The target is a PadR N-terminal domain-containing transcription regulator from Actinomycetes.

Target sequence: MADGNPQLTPAAFQTLLALAKGRAHGYAIMGFVDEVSGGTDRLGPGTLYRTLGRLVADGLVEEAPDASEDQPHDSRRRYYRLTRAGREVAAREAEFLSRLVAVADQAGLLKRAESA

Starting binder sequence: MSEREIARAIELLKENDDPEAIRALARLLRSRRGKRRVRRLARRFFEENGLEGEFLDAFQYLEARA

Predicted structure:
């Protein structure tokens, strides 16, 4: 057995978040990650497809054949979506991170005191 | 850039998002001739490995940086 229960990398978690809103192709995932990170966590094609490959192998993401009718469907692109397991893993990681942020806030590591 | 250098840049982009490779490929996409060269070399690699969708996403990524 090569790995036990590996921790999500930041790229992996952000990819799961991008798919939580609905199925998406790789360019849309990269755009989401850039937007939510304010440009600090840039995700390029090489890292994205390595990450997607791992997430698919782990059963957290799967190919999804459809795009919404509000967007042109590009039959040559691959669309991805969360599996049930992927949604569960993302939710647990989000909850864990939320608890860590609370601790950091209590320790005074967040910049927010001026308005309160 | 020679075809060999373009092929190498495509490999570096795929392997680790090499910043110099991205910049070089994006610069080539500023012209129709450069676009055709990159598309031809990358299409052969991606199609032979069943990665056409991934190629399209990567190409759009590079176009946004041209």
């Amino acid at each position: 057995m090569a790995d036990g229960n590996p921790q999500l990398t930041p790229a992996a978690f952000q990819t799961l978040l991008a798919l939580a809103k609905g199925r998406a192709h790789g360019y849309a995932i990269m755009g989401f990650v850039d937007e939510v990170s304010g440009g600090t966590d840039r995700l390029g094609p090489g890292t994205l497809y390595r990450t997607l490959g791992r997430l698919v192998a782990d059963g957290l993401v799967e190919e999804a054949p459809d795009a919404s009718e509000d967007q042109p469907h590009d039959s040559r692109r691959r669309y991805y979506r969360l599996t049930r397991a992927g949604r569960e893993v993302a939710a647990r990681e989000a909850e864990f991170l939320s608890r860590l942020v609370a601790v950091a806030d209590q320790a005074g590591l967040l910049k927010r005191a001026e308005s309160a | 850039m020679s075809e060999r250098e373009i092929a190498r840049a495509i490999e570096l982009l795929k392997e680790n998002d090499d910043p110099e490779a991205i910049r070089a490929l994006a610069r080539l996409l500023r012209s129709r001739r450069g676009k055709r060269r990159v598309r031809r070399l990358a299409r052969r690699f991606f199609e032979e490995n069943g990665l056409e969708g991934e190629f399209l996403d990567a190409f759009q990524y590079l176009e946004a940086r041209a």

All structures and effects on binding are computed from a model's assessment of the predicted interface, and none is measured.

## Design 1: Y61W

Y61W, in the binder's fourth helix, comes out ahead of the starting design in the prediction. Like the tyrosine, Trp61 rests against target Tyr27, Met30, Gly44 and Pro45, and its larger ring probably covers this mostly nonpolar patch more fully. Elsewhere, binder Gly53 gains a backbone-to-backbone hydrogen bond with target Arg78, while binder Glu54 gains packing against Arg78 and a hydrogen bond to target Tyr80. This design becomes the baseline.

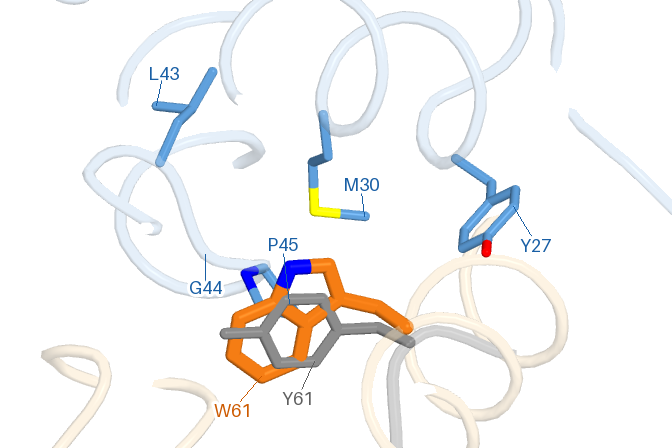
Y61W beside target Tyr27, Met30, Leu43, Gly44 and Pro45, with the old side chain gray, the new one orange and target residues blue. Only one of the repeated predictions is pictured each time, with dashes for its possible hydrogen bonds; the text follows the consensus of the predictions, so the two can differ.

## Design 2: D17G

The loop mutation D17G falls far behind the baseline in the prediction. Binder Asp17 hydrogen-bonds to the backbone of target Gly44, Gly46 and Thr47, and to the Thr47 side chain. These residues lie at the start of a helix, where exposed backbone amides suit a carboxylate. With glycine the binder cannot be placed reliably, which suggests that this helix cap is an anchor.

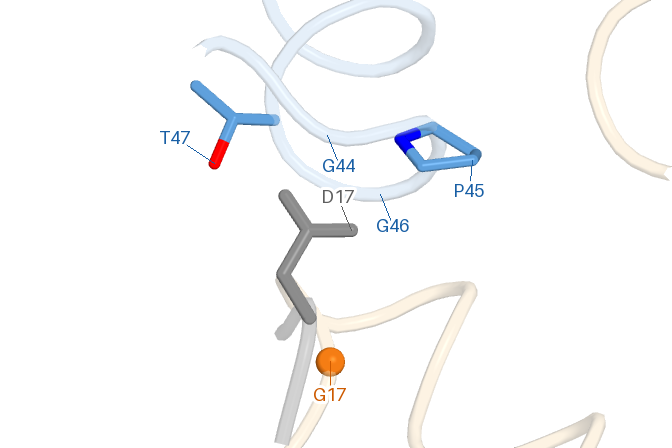
D17G beside target Gly44, Pro45, Gly46 and Thr47.

## Design 3: A64I

With A64I, in the fourth helix, the design comes out far behind. Binder Ala64 only grazes target Tyr27, whereas isoleucine packs against it. However, the backbone hydrogen bond of binder Gly53 moves from target Arg78 to Arg76, and binder Glu54 loses its packing on Arg78 and its bond to Tyr80. The branched side chain may nudge the helix out of position.

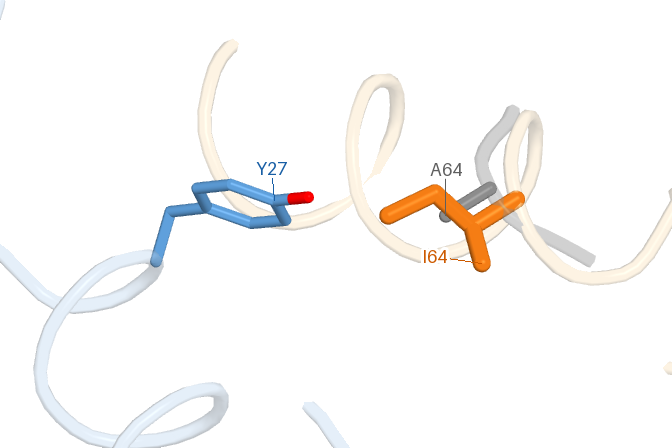
A64I beside target Tyr27.

## Design 4: K14S and D17W

Together, K14S in the first helix and D17W land far behind in the prediction. Binder Lys14 makes only glancing contact with target Gly46, and the variant has no dependable pose. Losing the Asp17 cap is the likelier cause, although the two mutations are not separated here.

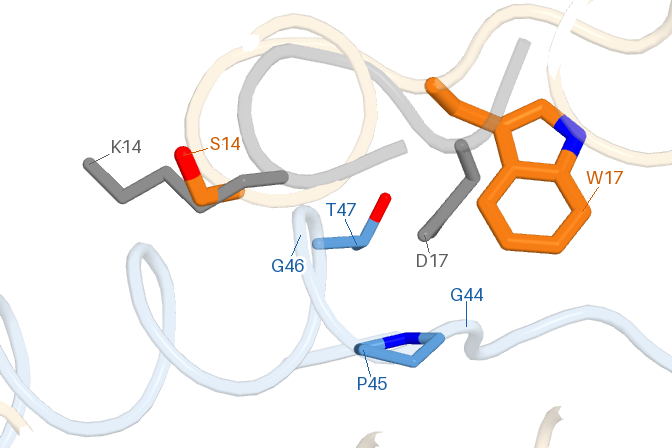
K14S and D17W near target Gly44, Pro45, Gly46 and Thr47.

## Design 5: D17L

D17L comes out far behind the baseline, and its placement on the target is uncertain. Leucine resembles aspartate in shape, but its side chain cannot hydrogen-bond to target Gly44, Gly46 or Thr47. Filling the space therefore appears insufficient.

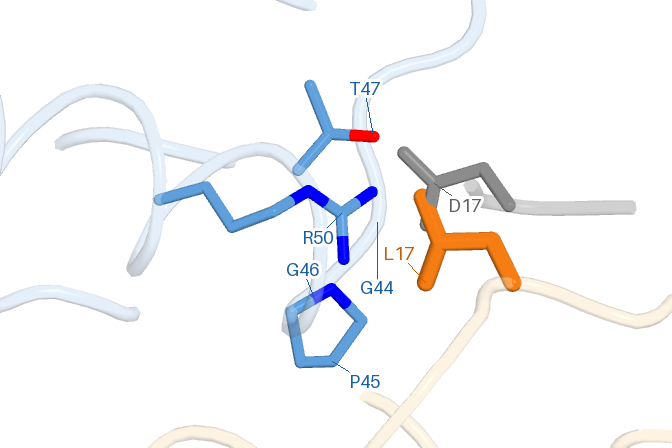
D17L with target Gly44 through Thr47 and Arg50.

## Design 6: L56M

L56M, in the fourth helix, comes out about level with the baseline and is not kept. Both side chains lie against target Arg76 and Arg77, so this loop seems to accept either nonpolar group. Binder Asp57 loses its hydrogen bond to target Tyr49 at no evident cost.

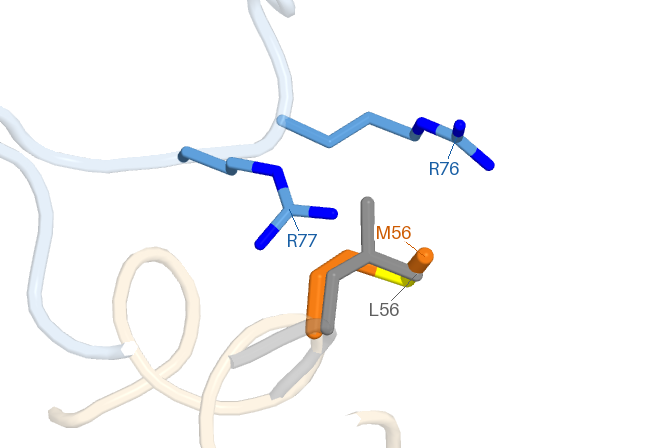
L56M beside target Arg76 and Arg77.

## Design 7: E54N

The prediction puts E54N, also in the fourth helix, far behind. Asparagine retains contact with target Tyr49 and Tyr80 but gives up the glutamate's salt bridge and packing with Arg78. Binder Gly53 also loses its bond to Arg78, and binder Asp57 its contacts with target His25. A negative charge here plausibly holds the arginine in place and steadies neighboring interactions.

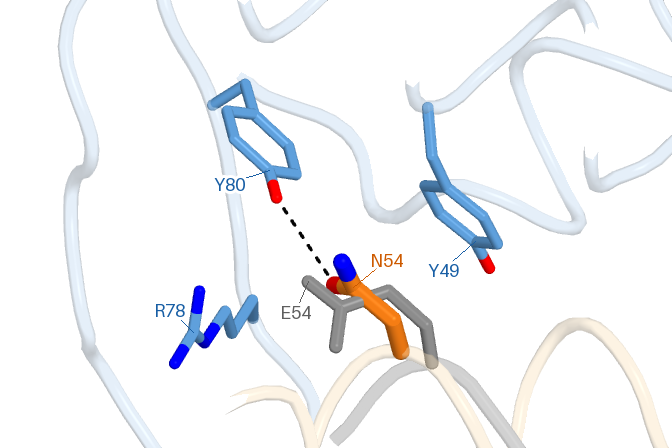
E54N among target Tyr49, Arg78 and Tyr80.

## Design 8: G53Q and D57Y

Combining G53Q and D57Y in the fourth helix leaves the design far behind, without a reliable bound arrangement. In the baseline, binder Gly53 bonds to the backbone of target Arg78. Binder Asp57 caps another target helix through the backbone of Gly26 and Tyr27, and forms a salt bridge with Arg77. Either larger residue could disrupt this close fit.

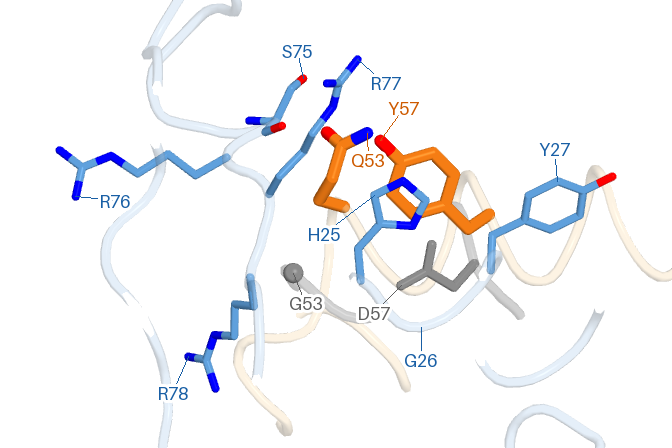
G53Q and D57Y with target His25 through Tyr27 and Ser75 through Arg78.

## Design 9: R65N

R65N, near the binder's C-terminus, roughly ties with the baseline in the prediction and is not carried forward. Binder Arg65 forms a salt bridge with target Asp41, while asparagine finds no consistent partner. The bond from binder Asp57 to target Tyr49 also disappears. Both interactions seem dispensable.

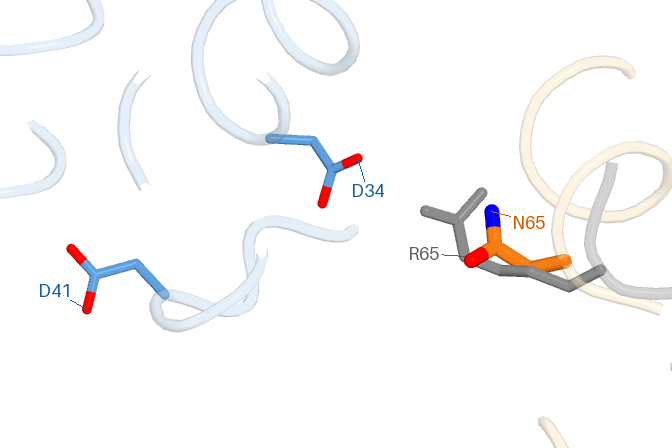
R65N with target Asp34 and Asp41.

## Design 10: E52A and E54D

The fourth-helix pair E52A and E54D comes out ahead in the prediction. Binder Glu52 only brushes target Arg76, and alanine makes no lasting contact. Binder Asp54 preserves the salt bridge to target Arg78, the bond to Tyr80 and the packing on Tyr49 and Arg78, and adds a backbone hydrogen bond to Tyr49. Binder Asp57 loses its own bond to that tyrosine.

The shorter acid may fit more snugly, or alanine may stabilize the helix, but neither mutation is tested alone. Both join Y61W in the baseline.

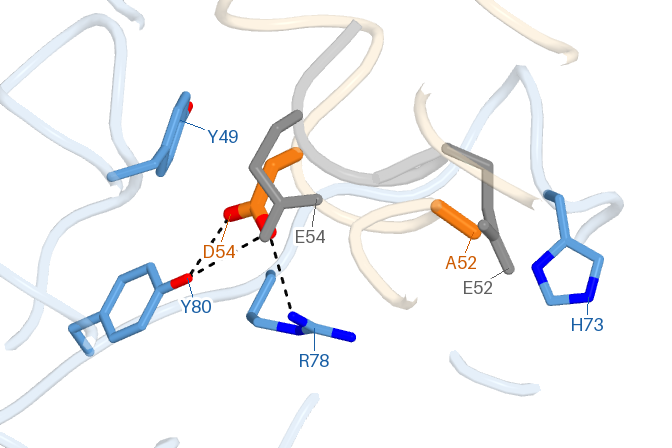
E52A and E54D with target Tyr49, His73, Arg78 and Tyr80.

## Design 11: D57A

D57A drops far behind the new baseline. Alanine still touches target Gly26 and Tyr27, but the hydrogen bonds to their backbone and to His25 vanish, as does the salt bridge to Arg77. Binder Phe46 also loses contact with target Tyr49. The value of Asp57 thus appears to lie in its carboxylate.

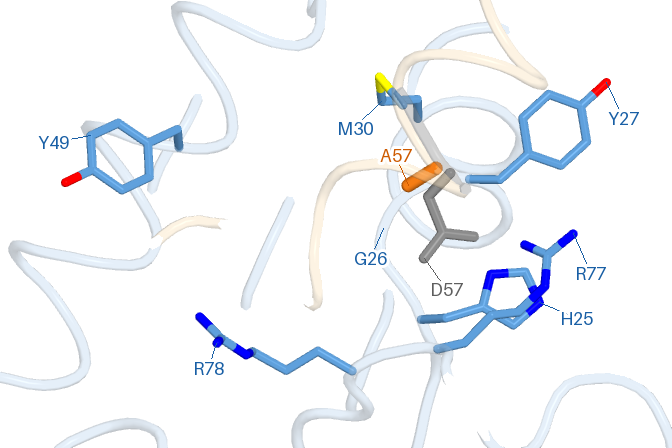
D57A with target His25 through Tyr27, Met30, Tyr49, Arg77 and Arg78.

## Design 12: D17S and D57Q

A design carrying D17S and D57Q comes out far behind in the prediction and adopts no trustworthy pose. Serine and glutamine can form hydrogen bonds, but neither brings the negative charge that the binder's aspartates present to the target's helix ends. Polarity alone seems inadequate, though each mutation's share of the loss is unknown.

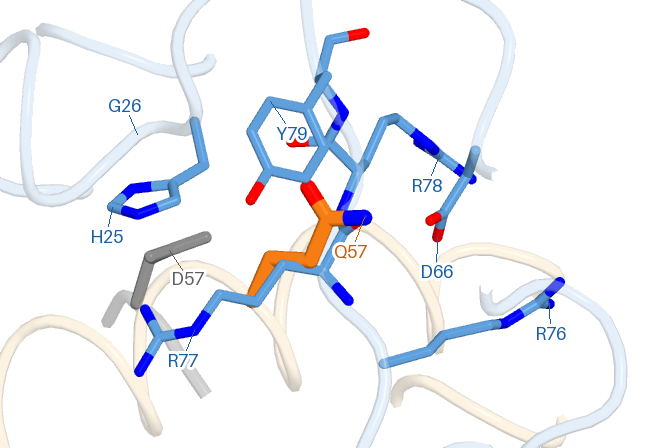
D57Q, with the variant overlaid on the baseline pose, near target His25, Gly26, Asp66 and Arg76 through Tyr79.

## Design 13: E15D and D17M

E15D, in the first helix, together with D17M finishes far behind, and the model cannot dock the variant with confidence. Binder Glu15 bonds to target Arg50 through its backbone, which aspartate could in principle also do. Methionine cannot reproduce the Asp17 cap, making it the more probable, though unisolated, cause.

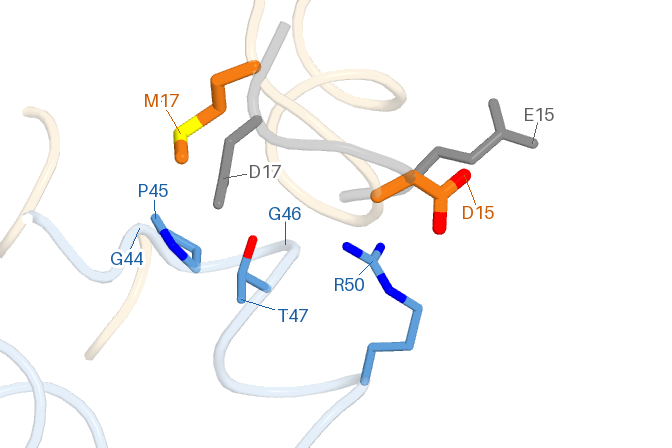
E15D and D17M with target Gly44 through Thr47 and Arg50.

## Design 14: K14M

In the prediction, the first-helix mutation K14M comes out ahead. Where lysine scarcely reaches target Gly46 and Arg50, methionine settles against Pro45 and Gly46. A flexible, uncharged side chain probably suits the proline ring and the flat glycine surface better. The baseline now includes K14M.

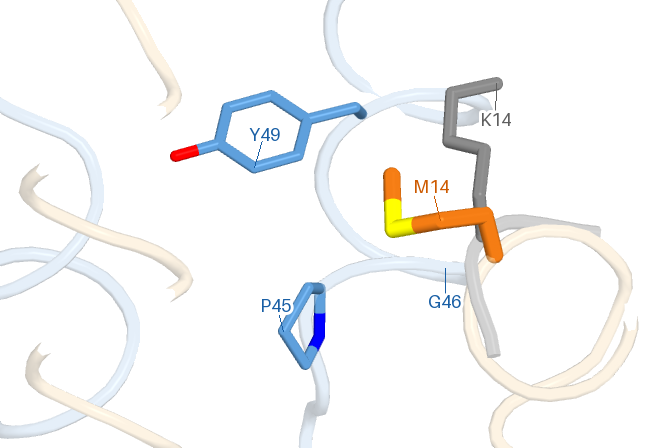
K14M beside target Pro45, Gly46 and Tyr49.

## Design 15: M14R

M14R puts the design far behind that baseline. Arginine trades the packing on target Pro45 and Gly46 for marginal contact with Gly46 and Arg50, and binder Leu56 loses contact with target Arg76. Like the lysine comparison, this suggests that the patch prefers a nonpolar side chain to a positive one.

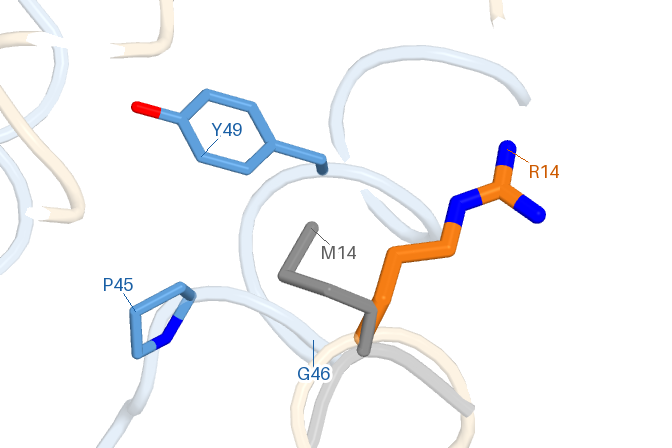
M14R beside target Pro45, Gly46 and Tyr49.

## Design 16: D57Y

On its own, D57Y comes out far behind in the prediction. Tyrosine lies against target His25, Tyr27 and Arg77 but makes neither the aspartate's hydrogen bonds nor its salt bridge. Binder Leu56 also separates from target Arg76 and Arg77, and binder Gln60 loses its bond to Arg77. As with alanine, packing apparently cannot replace the charged cap.

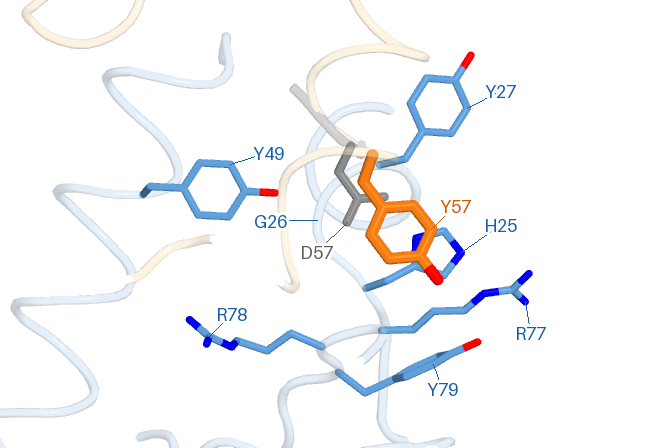
D57Y with target His25 through Tyr27, Tyr49 and Arg77 through Tyr79.

## Final design and target preferences

The best design overall is design 14, which carries K14M, E52A, E54D and Y61W. It comes out far ahead of the starting binder in the prediction, with a confidently modelled interface.

Final binder sequence: MSEREIARAIELLMENDDPEAIRALARLLRSRRGKRRVRRLARRFFEENGLAGDFLDAFQWLEARA

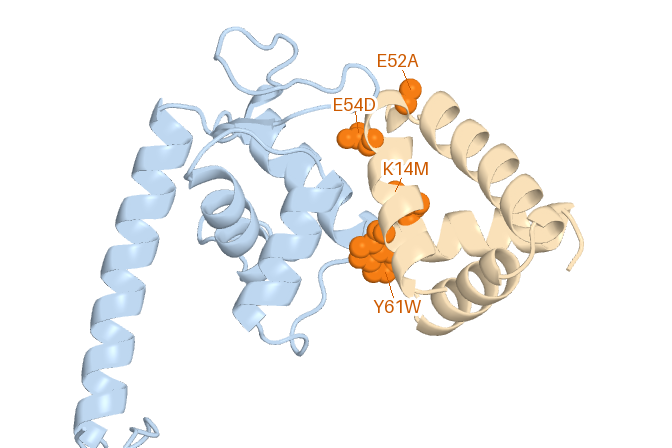
The final complex, with the target pale blue, the binder pale orange and the side chains that differ from the start as orange spheres.

The predictions favor aspartates at binder positions 17 and 57, capping the target helices that begin at Pro45 and Gly26, and an acid at position 54 to pair with target Arg78. Around these anchors they favor nonpolar cover, with methionine at position 14 on target Pro45 and Gly46, and tryptophan at position 61 across target Tyr27, Met30, Gly44 and Pro45. Binder position 56 accepts leucine or methionine, and the salt bridge at position 65 appears optional.

The changes to avoid in the binder, according to the predictions, are neutral replacements for the acidic anchors, a positive charge at position 14, and isoleucine in place of the small alanine at position 64.